# Substitutions in a minibinder against a YybH family protein

The target was a YybH family protein from Micrococcales.

Target sequence: MASRQRRREIKEHTPAARALADLIGATNTHDFDMVSPLLAPDVVYHFTDETVRGRAAAREYFERTWHTVRDEEYGIEDVEWLVSSEATAVASYRFVWRGIIDGLPRSGSGRATNVFVRAAENRWLLAHEHLSPEPGAT

Starting binder sequence: DLYREVRKLLRRMRRAAERMRDEEEREQVERRRDALEYVTETSDDYELLEELYRVNRGYLREVESQ

Predicted starting complex, target first:
């Protein structure tokens, strides 16, 4: 099957790329217990509307968002690795989301920068995420 | 070994979801299972997999006790 070859090709990606893919999958469970192990304990998020620091504040933000945006699906496109070293990896990408707010379909997009740090030989954690709106968005 | 235990857990999660009447609860189990399976197939981060195993084993026990 074509999916087995794609899975093999994914396994040949860097550990940070696997961590990013895992983070997106975990985010789409809408369960912070799945997300928390992928975050540095002192993670910093600069969301478009709020800055949060640490896993506890991140949990509060994610859980509030999932409550507001029902059935949210979060995705990423156009991933570019700006830094890929033994200790640090930096990705830039376009994020897209869709969901239901107050019973109505909604969607959005923007740009993201992620900083991943190596905590152990095979353990890469998100240390920082900065989001901004699409340029010229209306 | 951990991979064997995770595969057993994935099967338990599938069976639990099949028995659920509430669609929202069933979908939550299925999302967790899919994410755990993905990590199991793509990651060589043993500590991450072990942590996710423990978290999901606890979650499934709670779900099955209801």
């Amino acid at each position: 099957m074509a999916s087995r070859q794609r899975r093999r090709e994914i396994k040949e990606h860097t550990p940070a790329a696997r961590a990013l893919a895992d983070l997106i999958g975990a985010t789409n469970t809408h369960d912070f217990d799945m997300v928390s192990p992928l975050l540095a304990p002192d993670v910093v998020y600069h969301f478009t509307d709020e800055t949060v620091r640490g896993r506890a504040a991140a949990r509060e933000y994610f859980e509030r968002t999932w409550h507001t945006v029902r059935d949210e699906e979060y995705g990423i496109e156009d991933v570019e690795w700006l830094v890929s070293s033994e200790a640090t990896a930096v990705a830039s990408y376009r994020f897209v989301w869709r969901g239901i707010i107050d019973g109505l379909p909604r969607s959005g997009s923007g740009r993201a920068t992620n900083v991943f740090v190596r905590a152990a030989e095979n353990r890469w954690l998100l240390a920082h995420e900065h989001l901004s709106p699409e340029p010229g968005a209306t | 070994d951990l991979y064997r235990e995770v595969r057993k857990l994935l099967r338990r999660m599938r069976r639990a979801a099949e028995r659920m009447r509430d669609e929202e609860e069933r979908e939550q189990v299925e999302r967790r299972r899919d994410a755990l399976e993905y990590v199991t197939e793509t990651s060589d981060d043993y500590e991450l997999l072990e942590e996710l195993y423990r978290v999901n084993r606890g979650y499934l026990r709670e779900v099955e006790s209801q």

Nothing was tested at the bench; all structures and effects on binding here were computed.

## Y38D

Tyr38, in the binder's second helix, packed against the target's Ala21. The predicted verdict on Y38D was a much better binder, and this design became the current lead. Asp38 made no consistent contact with the target, so the contacts did not explain the gain.

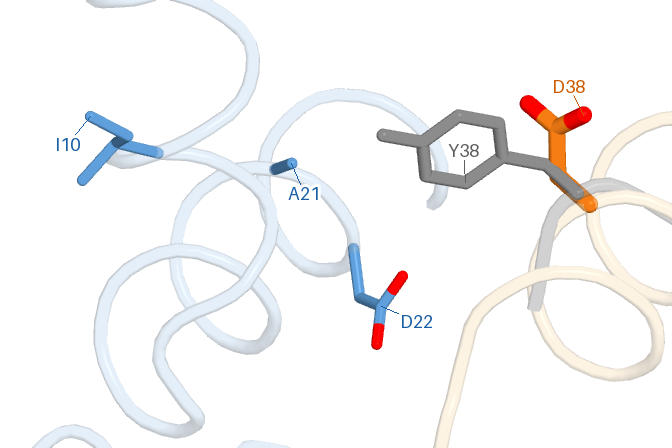
Y38D with target Ile10, Ala21 and Asp22, showing the old side chain in gray, the new one in orange and target residues in blue. Here and below, any dashes link polar atoms that lie close in one sampled model; the text counts only contacts that most of the models share.

## V55I

Val55, in the binder's third helix, rested against target Asp33. With V55I, predicted affinity rose, and the substitution joined Y38D in the current lead. Ile55 packed on target Pro37, although binder Asp44 lost its packing on target Asn122. The extra carbon probably helped it reach the nonpolar proline ring.

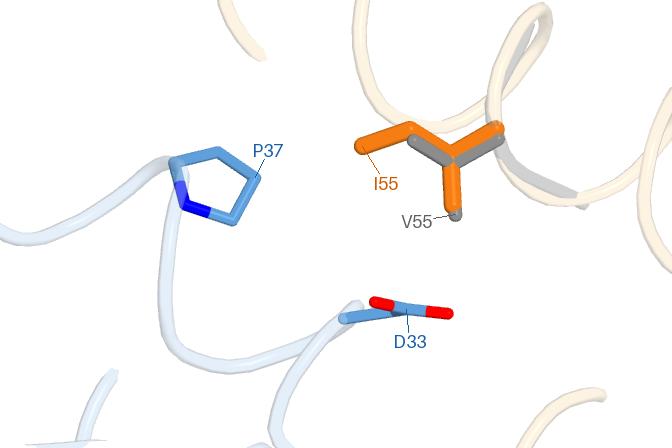
V55I with target Asp33 and Pro37.

## L36V

Leu36, in the binder's second helix, only grazed target Met34. With L36V, the design likely ranked alongside the current lead as a binder, and Leu36 was kept. Valine grazed the same methionine, suggesting that a smaller aliphatic side chain was enough at this peripheral position.

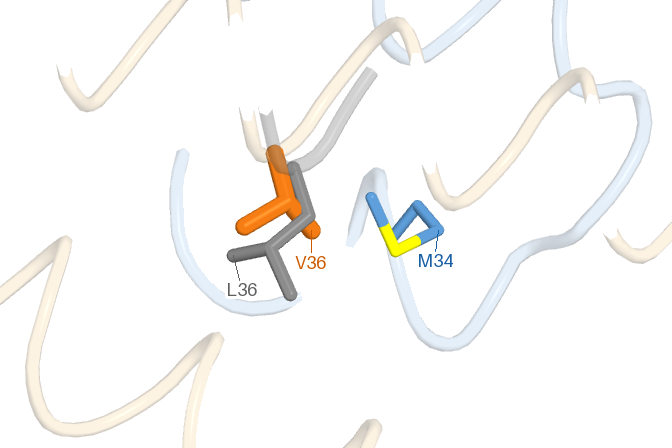
L36V with target Met34.

## R31F

Arg31, in the binder's second helix, packed on target Thr29 and hydrogen-bonded to its backbone. If R31F were made, binding would probably be severely compromised. No reliable bound arrangement emerged. A phenyl ring cannot donate a hydrogen bond, which may have left the binder without an important anchor.

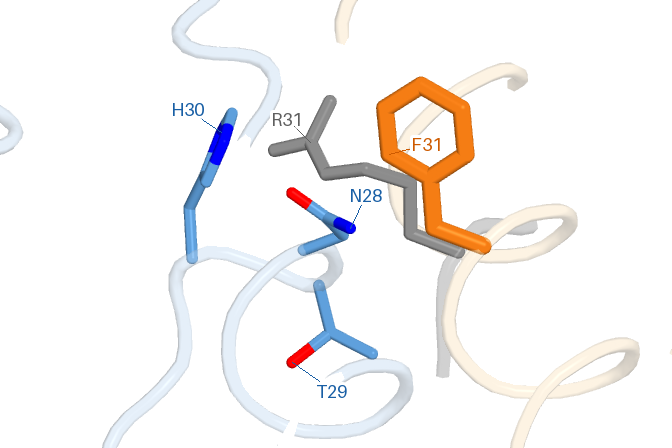
R31F with target Asn28, Thr29 and His30.

## D45E

Asp45, in the loop between the binder's second and third helices, packed on target Asn122 and Arg123 and formed a salt bridge with the arginine. The prediction for D45E was a much worse binder.

Glu45 still packed on Arg123 and hydrogen-bonded to the backbone of target Trp124, while binder Leu52 gained packing on target Pro37. However, the salt bridge and Asn122 contact were gone. The charge was unchanged, so the longer side chain probably misplaced the carboxylate.

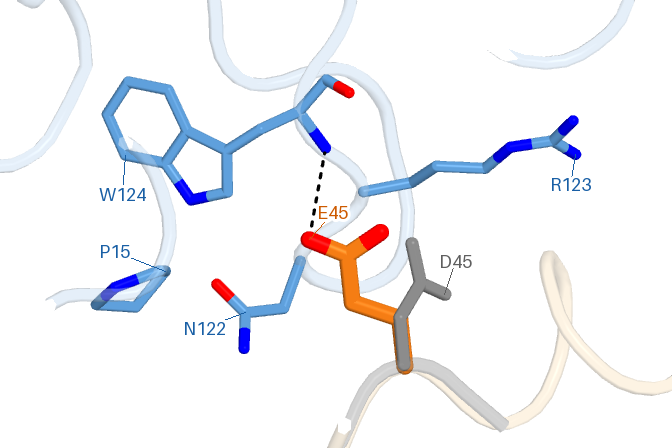
D45E with target Pro15, Asn122, Arg123 and Trp124.

## N56V

Asn56, in the binder's third helix, made only glancing contact with target Met34. Following N56V, predicted affinity fell sharply relative to the current lead. The complex could not be modelled with confidence. So faint a contact did not explain the drop, though losing a polar group or adding a β-branched residue to the helix may have contributed.

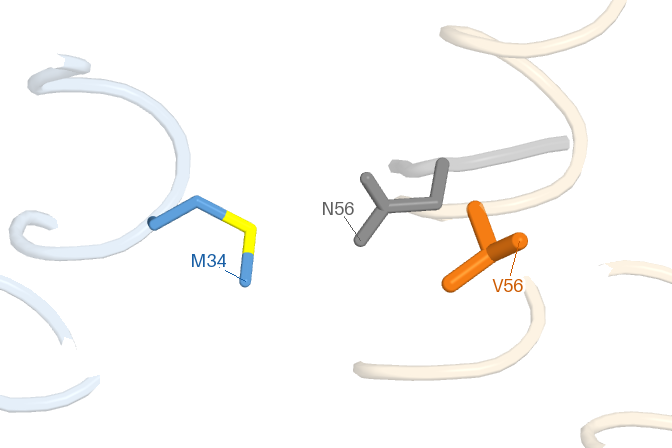
N56V overlaid on the earlier design's pose, with target Met34.

## R31K

R31K kept the positive charge at binder position 31, where arginine packed on target Thr29 and bonded to its backbone. This design likely ranked below the current lead as a binder. Lysine retained the packing but lost the hydrogen bond, and binder Gln28 lost its own to target Asp31. Charge alone seemed insufficient without arginine's reach and geometry.

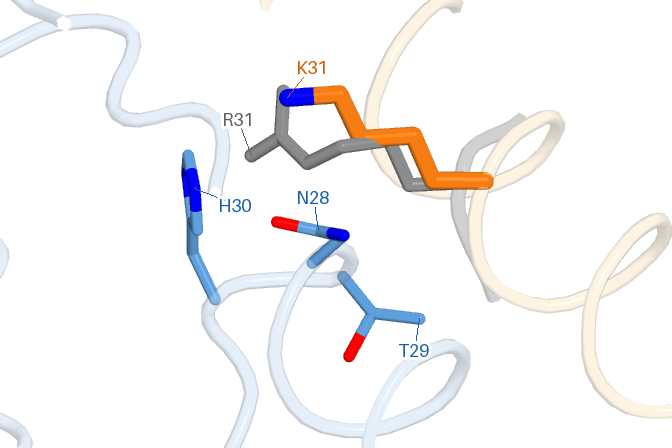
R31K with target Asn28, Thr29 and His30.

## L36H

L36H put a polar ring in place of binder Leu36, which brushed target Met34. The substitution would probably weaken binding. Histidine brushed Met34 too, leaving no explanation in the contacts. Since valine had been tolerated, the binder itself may have preferred an aliphatic residue here.

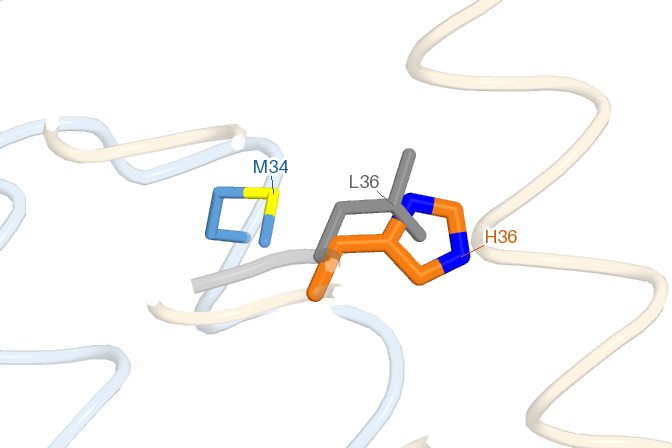
L36H with target Met34.

## L52P

Leu52, in the binder's third helix, packed against target Met34. L52P came out as probably a far poorer binder, and its placement on the target was uncertain. Proline lacks the backbone NH needed for helical hydrogen bonding, so it may have distorted the helix as well as removing leucine's hydrophobic contact.

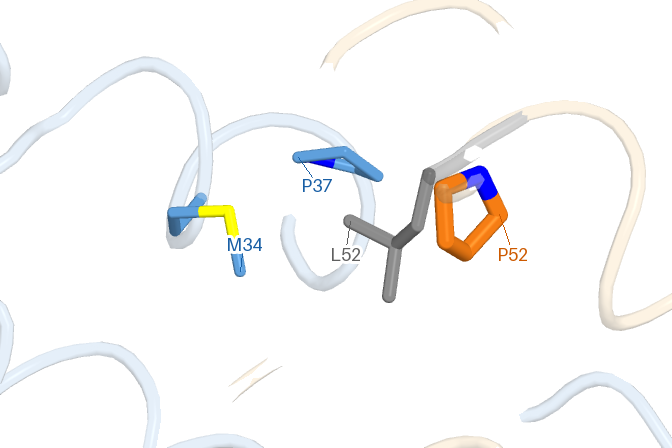
L52P overlaid on the earlier design's pose, with target Met34 and Pro37.

## D45N

D45N replaced the binder aspartate that lay against target Asn122 and paired with Arg123 with a similarly sized amide. Computed affinity decreased relative to the current lead. Asn45 made only faint contact with target Asn122, Arg123 and Trp124, and the salt bridge disappeared. Taken with D45E, this suggested that both charge and length mattered.

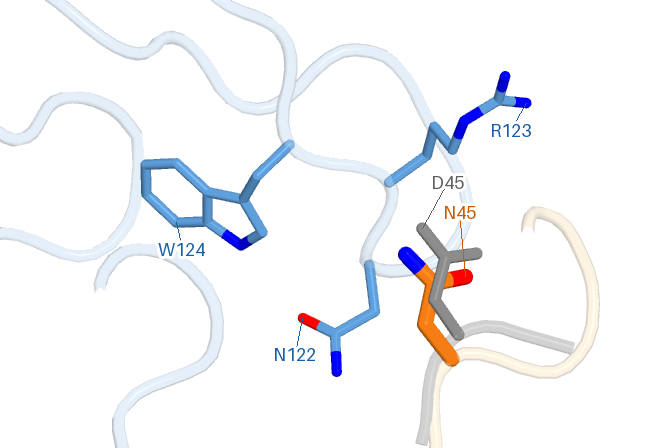
D45N with target Asn122, Arg123 and Trp124.

## I55L

Binder Ile55 packed on target Pro37 in the current lead. With its isomer substituted by I55L, the design likely ranked far lower as a binder. Leu55 hardly reached target Asp33 or Pro37. Valine and isoleucine both branch at the β-carbon and both had packed on the target, so shape probably counted for more than hydrophobicity alone.

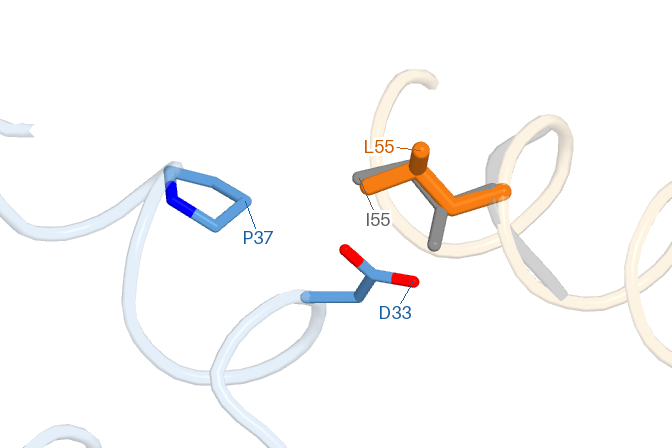
I55L with target Asp33 and Pro37.

## R31T

R31T placed a short polar residue where binder Arg31 packed on target Thr29 and bonded to its backbone. If it were made, binding would probably suffer greatly. The model found no convincing way to seat this design. Threonine can donate a hydrogen bond, but it was presumably too short to make the one arginine had.

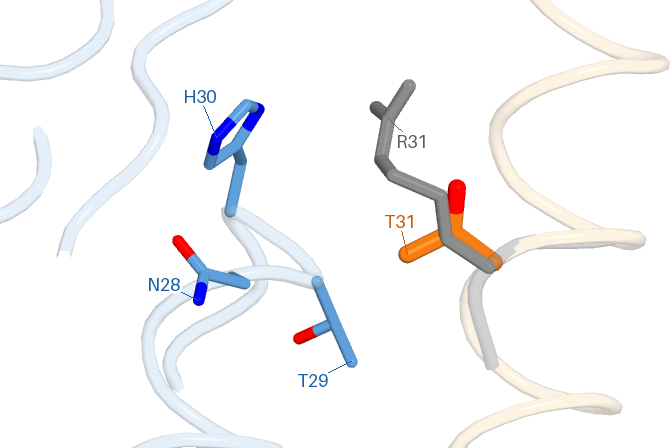
R31T overlaid on the earlier design's pose, with target Asn28, Thr29 and His30.

## D45V

Binder Asp45 packed on target Asn122 and formed an ion pair with Arg123. D45V was predicted to give a much weaker binder, with no trustworthy bound structure. Valine offered neither charge nor side-chain hydrogen bonding, again pointing to a need for a short acid here.

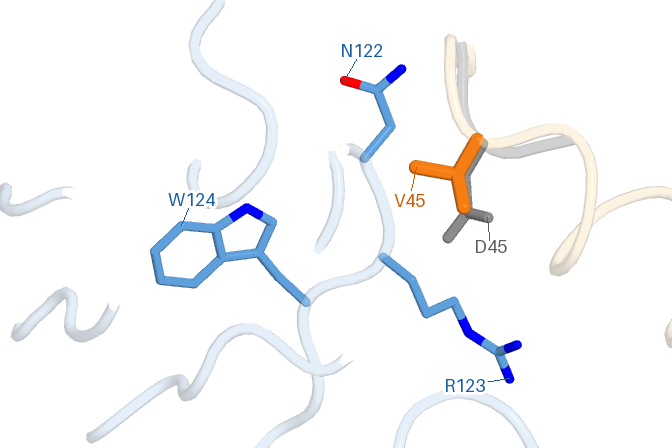
D45V overlaid on the earlier design's pose, with target Asn122, Arg123 and Trp124.

## E47L

Glu47, early in the binder's third helix, only skimmed target Ala120 and Arg123 in the current lead. After E47L, modelled affinity dropped steeply.

Leu47 packed on target Glu121, and other contacts shifted. Binder Arg31 gained packing on target His30, and binder Asp38 on target Arg4. Meanwhile, binder Asp45 lost its packing on Asn122, and binder Glu27 came near the like-charged target Asp71. Removing an acid near Arg123 may have unsettled the interface more than the faint original contact suggested.

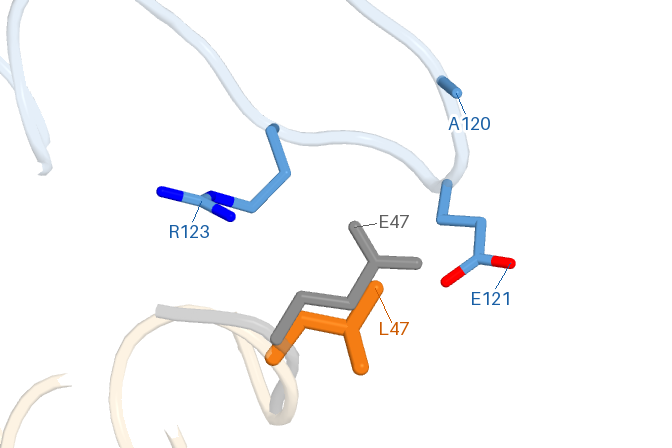
E47L with target Ala120, Glu121 and Arg123.

## A35F

Ala35, in the binder's second helix, lay just within reach of target Gly25, Thr29 and Met34. With A35F, the design likely ranked above the current lead as a binder, and it took over that role, carrying Y38D and V55I along.

Phe35 packed on target Asp22, Gly25, Ala26, Thr29 and Met34, and binder Asn56 now packed on Met34 as well. Glycine and alanine leave room on a helix surface, and the ring probably filled space that Ala35 had left empty.

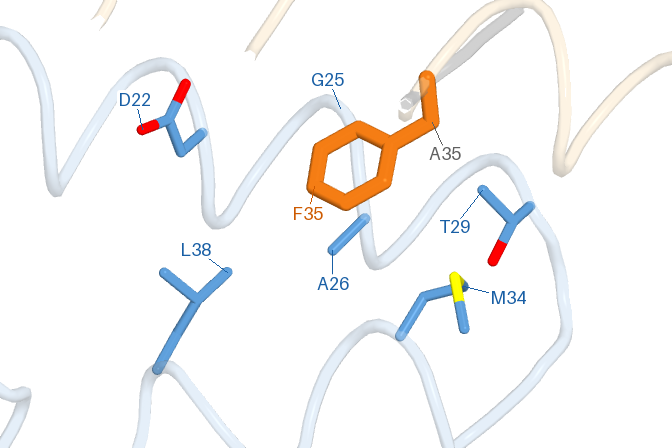
A35F with target Asp22, Gly25, Ala26, Thr29, Met34 and Leu38.

## E51D

Glu51, in the binder's third helix, packed on target Pro37 and formed a salt bridge with Arg123. If E51D were made, binding would probably be about the same, and the current lead kept Glu51. Asp51 preserved the salt bridge but lost the proline contact. Binder Asp44 and Glu47 gained packing on target Asn122 and Arg123, respectively, perhaps compensating. Unlike position 45, this site seemed to accept either acid.

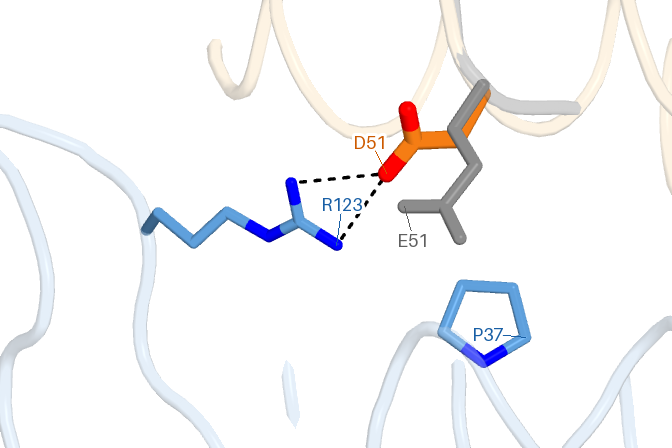
E51D with target Pro37 and Arg123.

## R32W

Arg32, in the binder's second helix, formed salt bridges with target Asp31 and Asp33 and packed on Met34. The forecast for R32W was a far worse binder, and no dependable docking arrangement was found. A bulky, neutral indole could not replace the charge pairing and probably suited this acidic patch poorly.

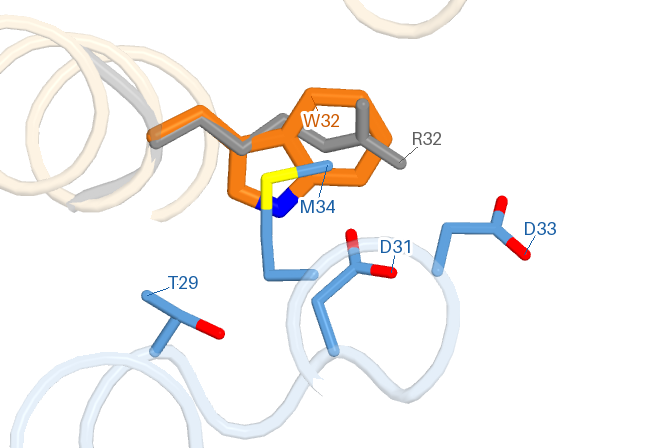
R32W overlaid on the earlier design's pose, with target Thr29, Asp31, Asp33 and Met34.

## N56V with Phe35 present

N56V was tried again, now that binder Asn56 packed on target Met34. Predicted affinity decreased against the current lead. Val56 kept that packing, but binder Gln28 lost its hydrogen bond to target Asp31, and binder Arg32 lost both its Asp33 salt bridge and its Met34 contact. The cost therefore seemed indirect, perhaps arising from a shift in how the binder's helices sat.

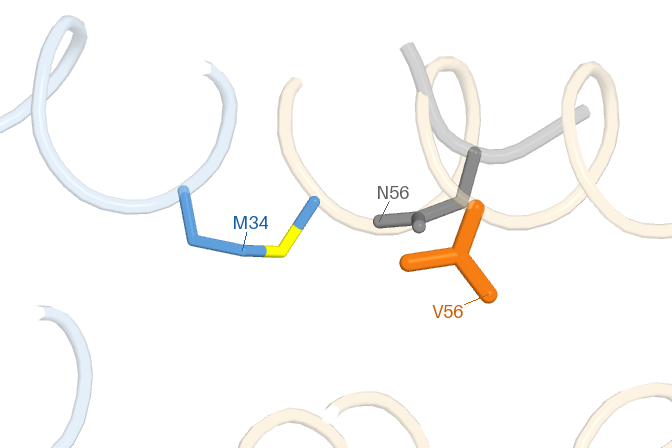
N56V in the Phe35 design, with target Met34.

## F35E

Binder Phe35 lay against target Asp22, Gly25, Ala26, Thr29 and Met34. With F35E, the design likely ranked far below the current lead as a binder. Its position on the target could not be established. Glutamate probably gave up the ring's packing while bringing a negative charge onto a largely nonpolar patch beside Asp22.

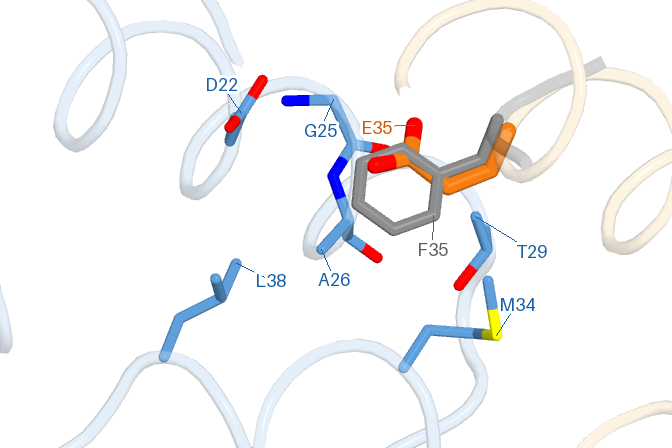
F35E with target Asp22, Gly25, Ala26, Thr29, Met34 and Leu38.

## What the predictions favored for this target

The best design combined Y38D, V55I and A35F. It was predicted to bind far better than the starting design, with a confidently modelled interface.

Final binder sequence: DLYREVRKLLRRMRRAAERMRDEEEREQVERRRDFLEDVTETSDDYELLEELYRINRGYLREVESQ

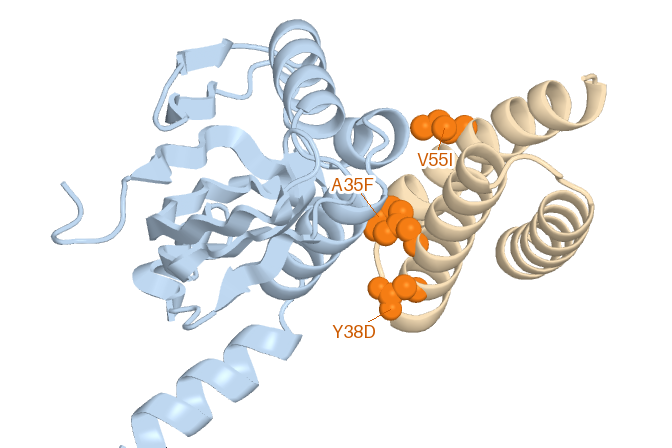
The final complex, with the target in pale blue, the binder in pale orange and side chains that differ from the start as orange spheres.

The predictions favored a hydrophobic center: binder Phe35 over target Gly25 and Ala26, Leu48 on target Leu38, and Leu52 and Ile55 on target Met34, where Ile55 packed in the final model. A large ring suited position 35, and isoleucine did best at 55.

On one side, they favored arginines at binder positions 31 and 32, the first for the backbone of target Thr29 and the second for target Asp31 and Asp33. On the other, they favored acids around target Arg123: aspartate specifically at binder position 45, glutamate at 47, and either acid at 51. Binder Glu24 also paired with target Arg70, but was never varied.

Away from these anchors, they preferred an aliphatic residue at binder position 36, asparagine over valine at 56, and aspartate over tyrosine at 38. That last preference stayed unexplained, especially as Asp38 ended up near the like-charged target Asp22.

The changes to avoid, by these predictions, were proline at binder position 52, an acid at 35, removal of the charges at 31, 32, 45 or 47, and look-alike substitutions where geometry seemed to matter: R31K, D45E and I55L.